Engineer: What surface does this antibody Fv cover on its target, a bacterial pyridoxamine 5'-phosphate oxidase N-terminal domain-containing protein?

Target: MDEVYKFLKENPVFYVATMDGDQPRVRPFGVVALFEDRLYLQTGNIKNVYKQMMKNPKIELCTMSKDGTSWLRVAAEVVHDGRIEARRRMLEENPVLKKLYAEDDGVGEVLWLKNAEATFYSFTEAPRTVKF

Starting design: VH: DVQLQESGPSLVKPSQTLSLTCSVTGDTIEKFVWSWIRKFPGNRLEYMGYVLNKEDIDYNPSLKSRISITRDTSKNQYYLDLNSVTTEDTATYYCANNGGSYWGQGTLVTVSA VL: DIVLTQSPATLSVTPGNSVSLSCRASQSVSSKLHWYQQKSHESPRLLIKFASTSVSGIPSRFSGSGSGTDFTLSINSVETEDFGMYFCQQRFLFPFTFGGGTKLEIK

The two are predicted to dock like this:
Amino acid sequence: MDEVYKFLKENPVFYVATMDGDQPRVRPFGVVALFEDRLYLQTGNIKNVYKQMMKNPKIELCTMSKDGTSWLRVAAEVVHDGRIEARRRMLEENPVLKKLYAEDDGVGEVLWLKNAEATFYSFTEAPRTVKF
Amino acid sequence: DVQLQESGPSLVKPSQTLSLTCSVTGDTIEKFVWSWIRKFPGNRLEYMGYVLNKEDIDYNPSLKSRISITRDTSKNQYYLDLNSVTTEDTATYYCANNGGSYWGQGTLVTVSA
Amino acid sequence: DIVLTQSPATLSVTPGNSVSLSCRASQSVSSKLHWYQQKSHESPRLLIKFASTSVSGIPSRFSGSGSGTDFTLSINSVETEDFGMYFCQQRFLFPFTFGGGTKLEIK
């Protein structure tokens, strides 16, 4: 998990795919947090991605290394965390979010990755998979 | 302190458009997600929809063909338009922030011939 | 839509006694449930957010509990100013539906 977190922090724009019925949808995300040994994502309950996640929690995210020689895919199920402590931790780790969100605004939502399978790819080495 | 005030007609005829204004003071409307909620006779509350911006807006499916929520940041106001009203649209209409901590006083709108 | 069922519809209580109001969701809403009080001719007032989080300025006799589908608003030692309507609202998935309400009245 620490490797995945570091990769996402070093490549802060990553793309999250969700299902809208049988139609795949994808959009950029920019933040992650570690809390209680779980990897957290952040969105708002007014966003289409959140509505899609709540109807089908299976997601995949992907990002490319800055030099374009490696990339990461993480397949997981999202789990909604309704606790204020989790929202607070996300804002503390990612202060830029405070321009748009507060821990008690009724809009911001955090979700952690359950049953995650992360695969690191490169052009030069075989894929390596970690689970968390 | 954030304050909200609804304004608009108290009487609307069937088939017309109900138009209400929410005036916000004490903060900019750009900062929050804003909502319209109505309370029918008999104490039933209905969440009508919300607006933050052009891309972050949604309407209750029961109203989607008839409702529009818009905003004007220069006036610090947001608006409700409900088309083709019937007597079943008679209710007290509230503006509120999405988190539920700020509400207007409510305005009773009666739909009657 | 997520349906919230509040019970009882009316609750009669003598001031000084404690009460509990129930809200049951048709599916899990996690902890994303708010409680409101509405007195006659007033706007709703947020009492409890996220099932159990206190709101600034609300008397400590109000508390909330529950998660998932079953939620409770508790009022310890009811005061005369507490009589009125109580609504739950889920904030888990749009549309953010309300329960049908519980009327709290003097016995």

Analyst: Mostly loops, with adjoining helices and strands, mixing hydrophobic and charged side chains. Every structure and outcome here is a computational estimate, not a measurement. Numbering runs sequentially along each chain.

Engineer: Heavy-chain Asp58 forms a salt bridge with target Lys51, which light-chain Leu93 contacts, along with Met54, and light-chain Phe94 grazes. What would you anticipate from heavy-chain D58G with light-chain L93Y+F94Y?

Analyst: A steep predicted decline. No reliable bound structure emerges, and the three substitutions cannot be judged separately.

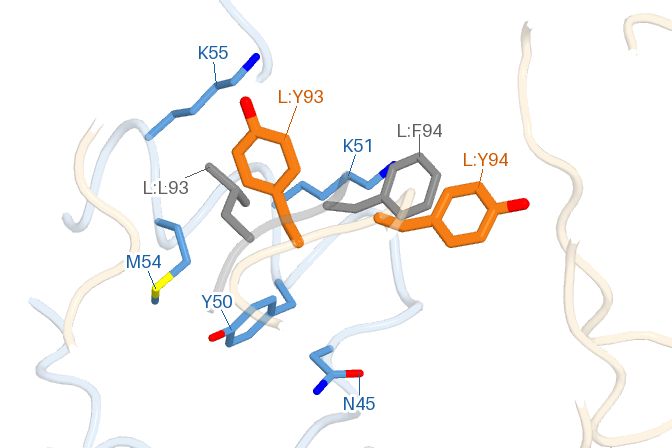
Light-chain L93Y+F94Y near target Lys51 and Met54, with old side chains gray, new ones orange and target residues blue. The close-ups each come from a single predicted structure, whose polar contacts are dashed; the discussion ignores those that don't recur across predictions.

Engineer: Heavy-chain Leu52, in CDR-H2, rests against target Ile46. Is L52R an upgrade?

Analyst: Yes, a predicted upgrade, and we keep it. Arginine still meets Ile46 but sits near the similarly charged target Lys47, while light-chain Lys32 loses packing against target Glu109. These contacts don't explain the gain.

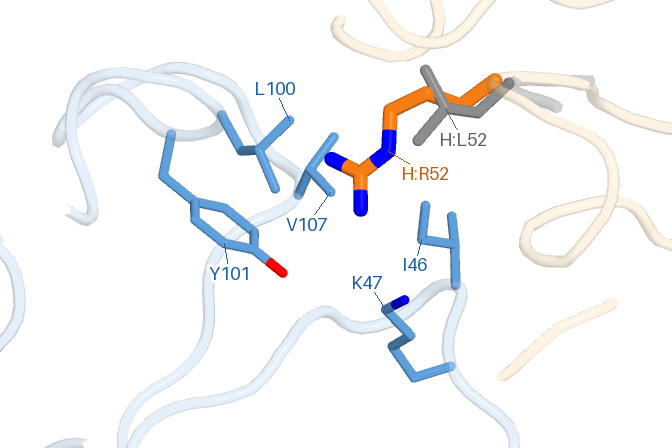
Heavy-chain L52R near target Ile46, Lys47 and Leu100.

Engineer: Heavy-chain Lys31, in CDR-H1, has no lasting target contact. Is the candidate with K31N worse than the best design so far?

Analyst: No, it is predicted to bind better, so it carries forward. Asparagine settles against target Leu100; a shorter, uncharged side chain may suit that hydrophobic neighbor.

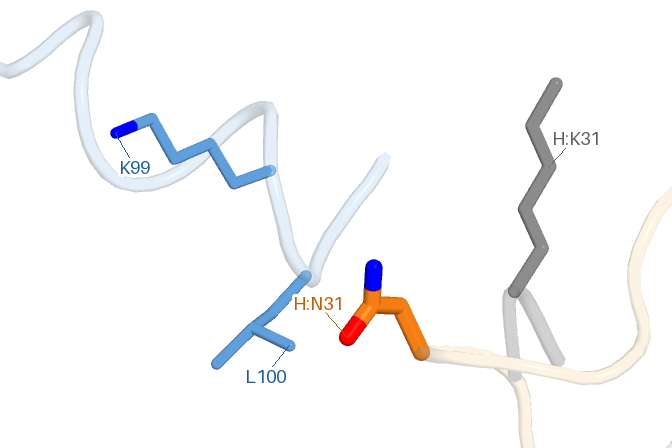
Heavy-chain K31N beside target Lys99 and Leu100.

Engineer: Heavy-chain Asp56, in CDR-H2, lies against target Ile46 and Lys47, forming a salt bridge with the lysine. Tighter or looser after D56E?

Analyst: Looser, by prediction, so aspartate stays. Glutamate retains the bridge and the Ile46 contact but loses packing against Lys47, perhaps because its extra length fits less snugly.

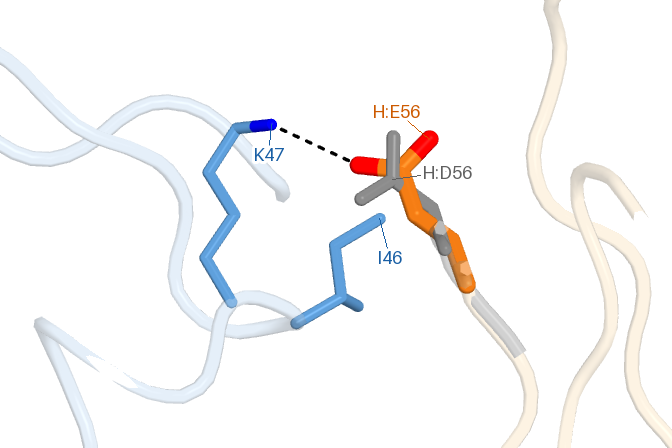
Heavy-chain D56E beside target Ile46 and Lys47.

Engineer: Heavy-chain Arg52 now sits near target Lys47. Would R52I compromise the hold?

Analyst: Yes, severely, the predictions say, leaving no dependable placement. Removing a like charge is evidently not enough. Since leucine is tolerated, isoleucine's branching near the backbone may be the problem.

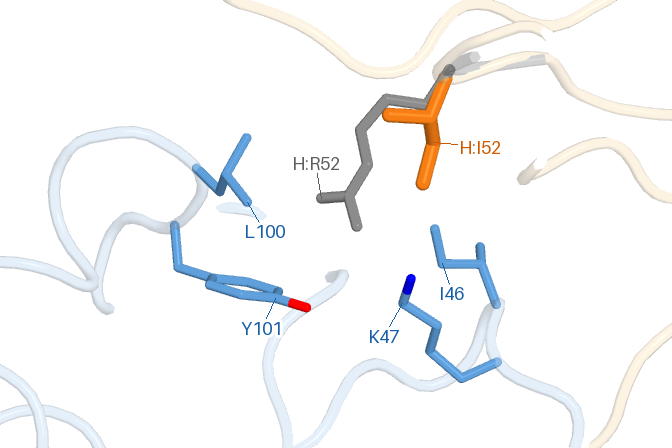
Heavy-chain R52I overlaid on the earlier design's pose, near target Ile46 and Lys47.

Engineer: Take heavy-chain Asp56 again, paired with target Lys47. Is the effect of D56V on affinity positive, negative or null?

Analyst: Strongly negative in the predictions, with no trustworthy complex. Valine cannot form the salt bridge, which plausibly anchors this loop.

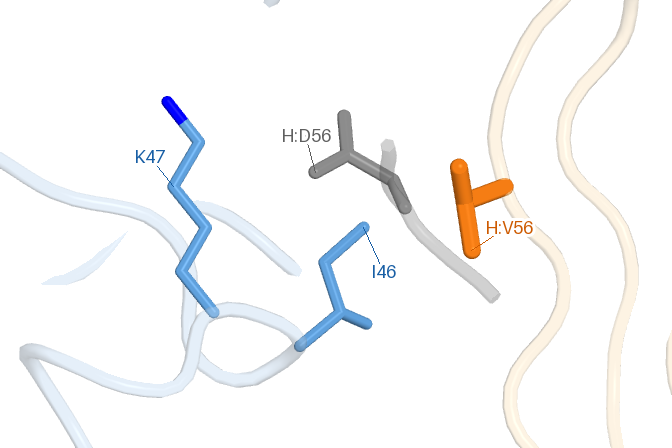
Heavy-chain D56V with target Ile46 and Lys47.

Engineer: What would you anticipate from heavy-chain D56Q, replacing that same bridging aspartate?

Analyst: A large predicted decline, without a settled binding position. Glutamine resembles glutamate but is neutral, and fares worse, suggesting that charge matters here.

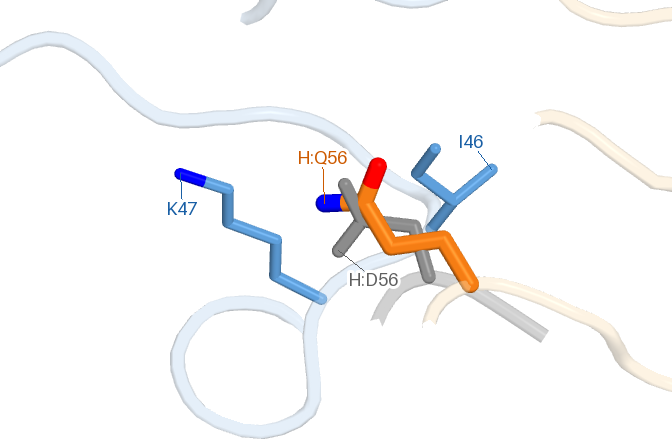
Heavy-chain D56Q near target Ile46 and Lys47.

Engineer: Is heavy-chain D56Y an upgrade, putting a ring where aspartate meets target Ile46 and Lys47?

Analyst: No, a major predicted downgrade, and its placement is uncertain. Aromatic bulk apparently cannot replace the charge pair. Asp56 remains.

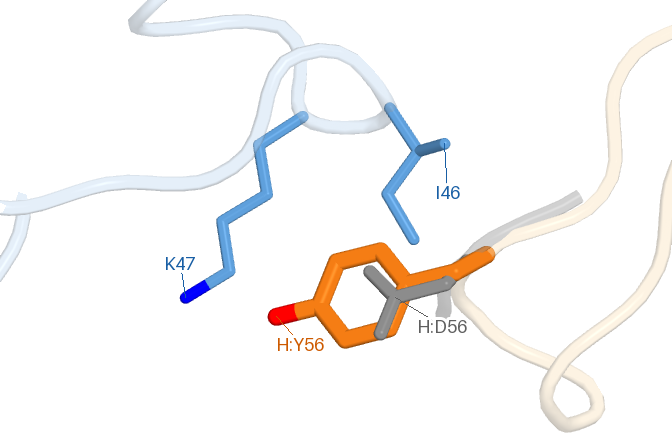
Heavy-chain D56Y alongside target Ile46 and Lys47.

Engineer: Heavy-chain Tyr50, in CDR-H2, presses on target Ile46 and hydrogen-bonds to its backbone and to Lys51. Is the binder worse after Y50I?

Analyst: Yes, it is predicted to bind far worse, with no convincing arrangement. Isoleucine lacks both ring and hydroxyl, probably sacrificing packing and hydrogen bonds together.

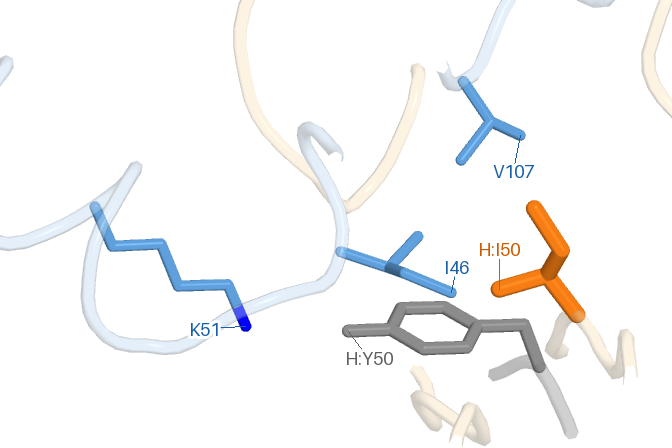
Heavy-chain Y50I near target Ile46, Lys51 and Val107.

Engineer: Light-chain Lys32, in CDR-L1, touches target His80 and pairs with Glu109, but lies near the positive Arg87. Light-chain Phe94 skims target Lys51, and heavy-chain Asp56 bridges to target Lys47. Tighter or looser after heavy-chain D56E with light-chain K32V+F94P?

Analyst: Tighter, as modelled, and all three carry forward. Light-chain Pro94 nestles against target Asn45, Ile46 and Lys51. Heavy-chain Glu56 and light-chain Val32 only brush the target, so both salt bridges go, as does the like-charge pairing with Arg87.

Heavy-chain contacts shift too. Arg52 now lies against target Leu100 and hydrogen-bonds to its backbone, while Asn31 leaves it. Heavy-chain Tyr50 loses both hydrogen bonds but reaches target Val107. Since D56E alone is unfavorable, the light-chain pair probably drives the gain, though neither is isolated.

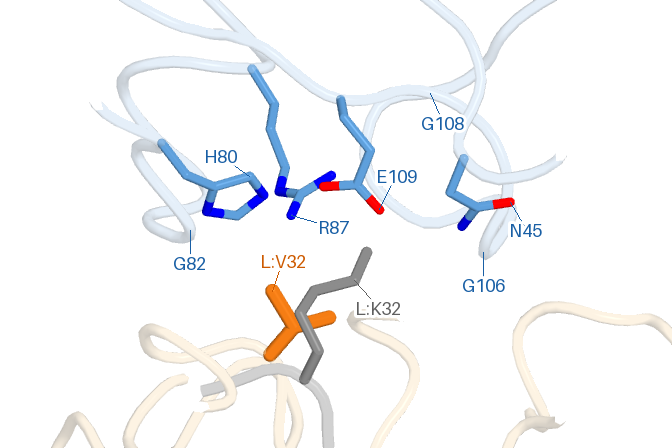
Light-chain K32V near target His80, Arg87 and Glu109.

Engineer: Heavy-chain Arg52 holds target Leu100, and heavy-chain Gly99 grazes target Asp104 through Gly106. Light-chain Phe92 contacts target Met54 and His80, its backbone hydrogen-bonding to target Tyr50. Would heavy-chain R52I+G99R with light-chain F92Q compromise the hold?

Analyst: Yes, heavily, by prediction; no credible complex results. R52I alone is damaging in an earlier design, so this says little about the other two.

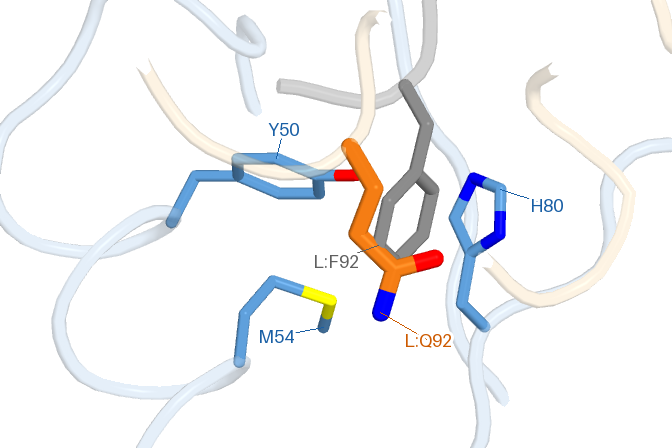
Light-chain F92Q near target Tyr50, Met54 and His80.

Engineer: Heavy-chain Asp58, in CDR-H2, now rests on target Ile46 without its original salt bridge. Is the effect of D58Y positive, negative or null?

Analyst: Positive for predicted affinity, giving a new best design so far. Tyrosine also contacts Ile46, and a ring probably suits that hydrophobic side chain better than an unpaired charge does.

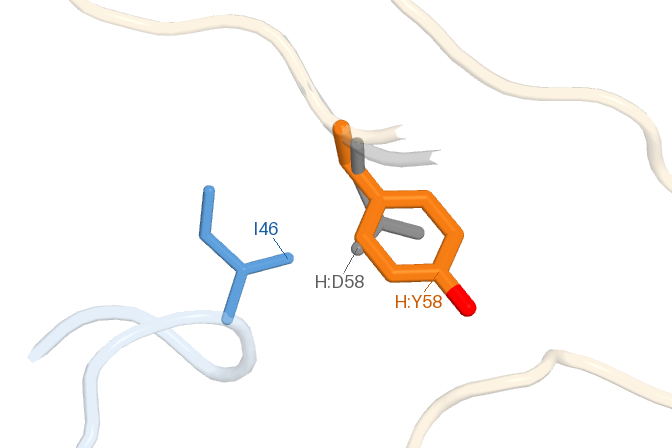
Heavy-chain D58Y beside target Ile46.

Engineer: Heavy-chain Val33, in CDR-H1, touches target Val107. What would you anticipate from V33I?

Analyst: Essentially no predicted change, so valine stays. Isoleucine additionally reaches target Asp105. Light-chain Arg91 gains a backbone hydrogen bond to target Asn45, while heavy-chain Asn98 loses its bond to the target Gly106 backbone. These may cancel.

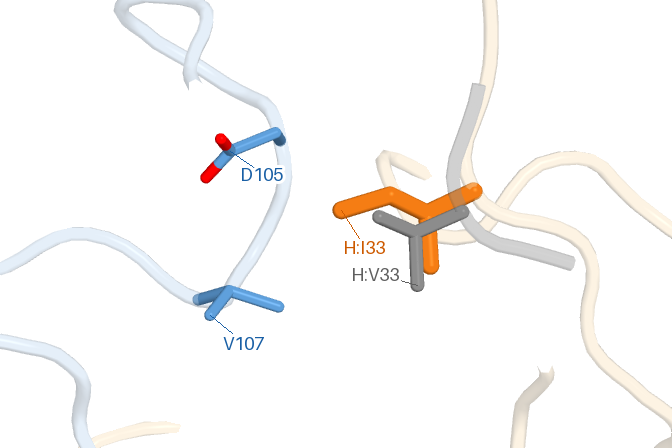
Heavy-chain V33I with target Asp105 and Val107.

Engineer: Heavy-chain Tyr50 covers target Ile46 and Val107, light-chain Ser30 touches and hydrogen-bonds to target His80, and light-chain Phe96 meets target Asn45. Is heavy-chain Y50W with light-chain S30D+F96P an upgrade?

Analyst: No, a predicted downgrade, so it is dropped. Tryptophan and aspartate preserve the old contacts, aspartate adds a hydrogen bond to the target Gly82 backbone, and light-chain Arg91 picks up target Gly106. But proline loses Asn45, and heavy-chain Asn98 loses its Gly106 bond. Those losses may dominate, though no single substitution can be blamed.

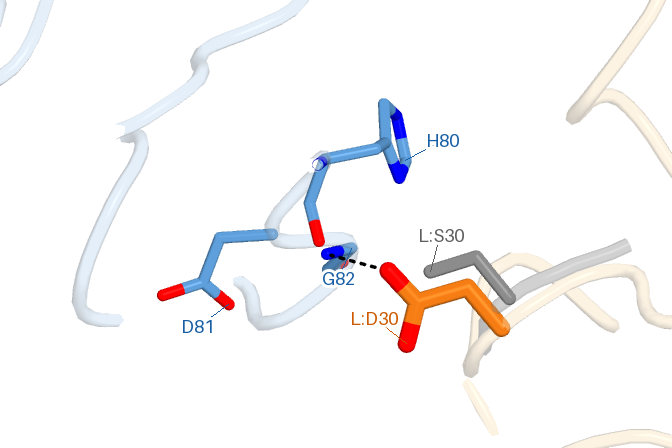
Light-chain S30D near target His80, Asp81 and Gly82.

Engineer: In the light chain, framework Lys49 pairs with target Asp104, Phe50 lies against target Ile84, Arg87 and Asp104, and Phe92 contacts target Tyr50, Met54 and His80. Is the binder worse after light-chain K49R+F50R+F92E?

Analyst: Yes, much worse in predicted binding, with no reliable docked position. Trading two packing rings for charges, one positive near target Arg87, is a plausible cause, but their contributions are unresolved.

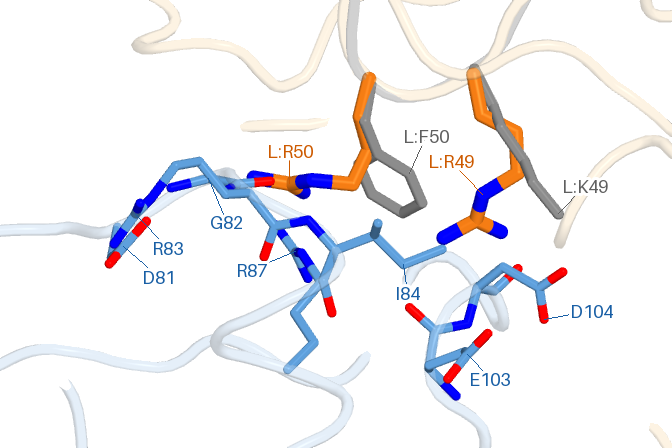
Light-chain K49R+F50R overlaid on the earlier design's pose, near target Ile84, Arg87 and Asp104.

Engineer: Which design comes out best overall?

Analyst: The one with heavy-chain K31N+L52R+D56E+D58Y and light-chain K32V+F94P. Its interface is confidently modelled, and its predicted binding is far better than the starting design's.

Final design: VH: DVQLQESGPSLVKPSQTLSLTCSVTGDTIENFVWSWIRKFPGNRLEYMGYVRNKEEIYYNPSLKSRISITRDTSKNQYYLDLNSVTTEDTATYYCANNGGSYWGQGTLVTVSA VL: DIVLTQSPATLSVTPGNSVSLSCRASQSVSSVLHWYQQKSHESPRLLIKFASTSVSGIPSRFSGSGSGTDFTLSINSVETEDFGMYFCQQRFLPPFTFGGGTKLEIK

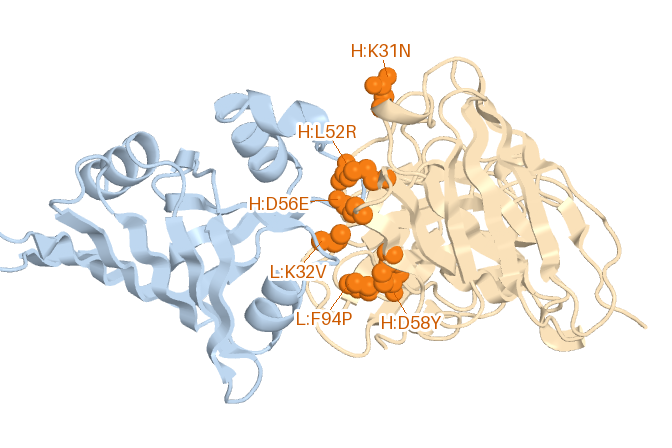
The whole final complex, with the target pale blue, the binder pale orange and changed side chains as orange spheres.

Engineer: What does this target want from a binder?

Analyst: The predictions favor hydrophobic cover for target Ile46 and Val107: tyrosines at heavy-chain 50 and 58, and valine or isoleucine at heavy-chain 33. They favor arginine at heavy-chain 52, which reaches the target Leu100 backbone, and asparagine at heavy-chain 31. Light-chain Val32 and Pro94 are supported only in combination.

The best design also keeps light-chain Phe50 against target Ile84 and Arg87, light-chain Phe92 against target Met54 and His80, and light-chain Phe96 against target Asn45, although none is changed alone. Light-chain Lys49 pairs with target Asp104, light-chain Ser30 hydrogen-bonds to target His80, and heavy-chain Asn98 bonds to the backbone of target Asp105 and Gly106.

The predictions disfavor isoleucine at heavy-chain 50 or 52, neutral residues at heavy-chain 56 while it bridges to target Lys47, and combinations that strip away those light-chain rings.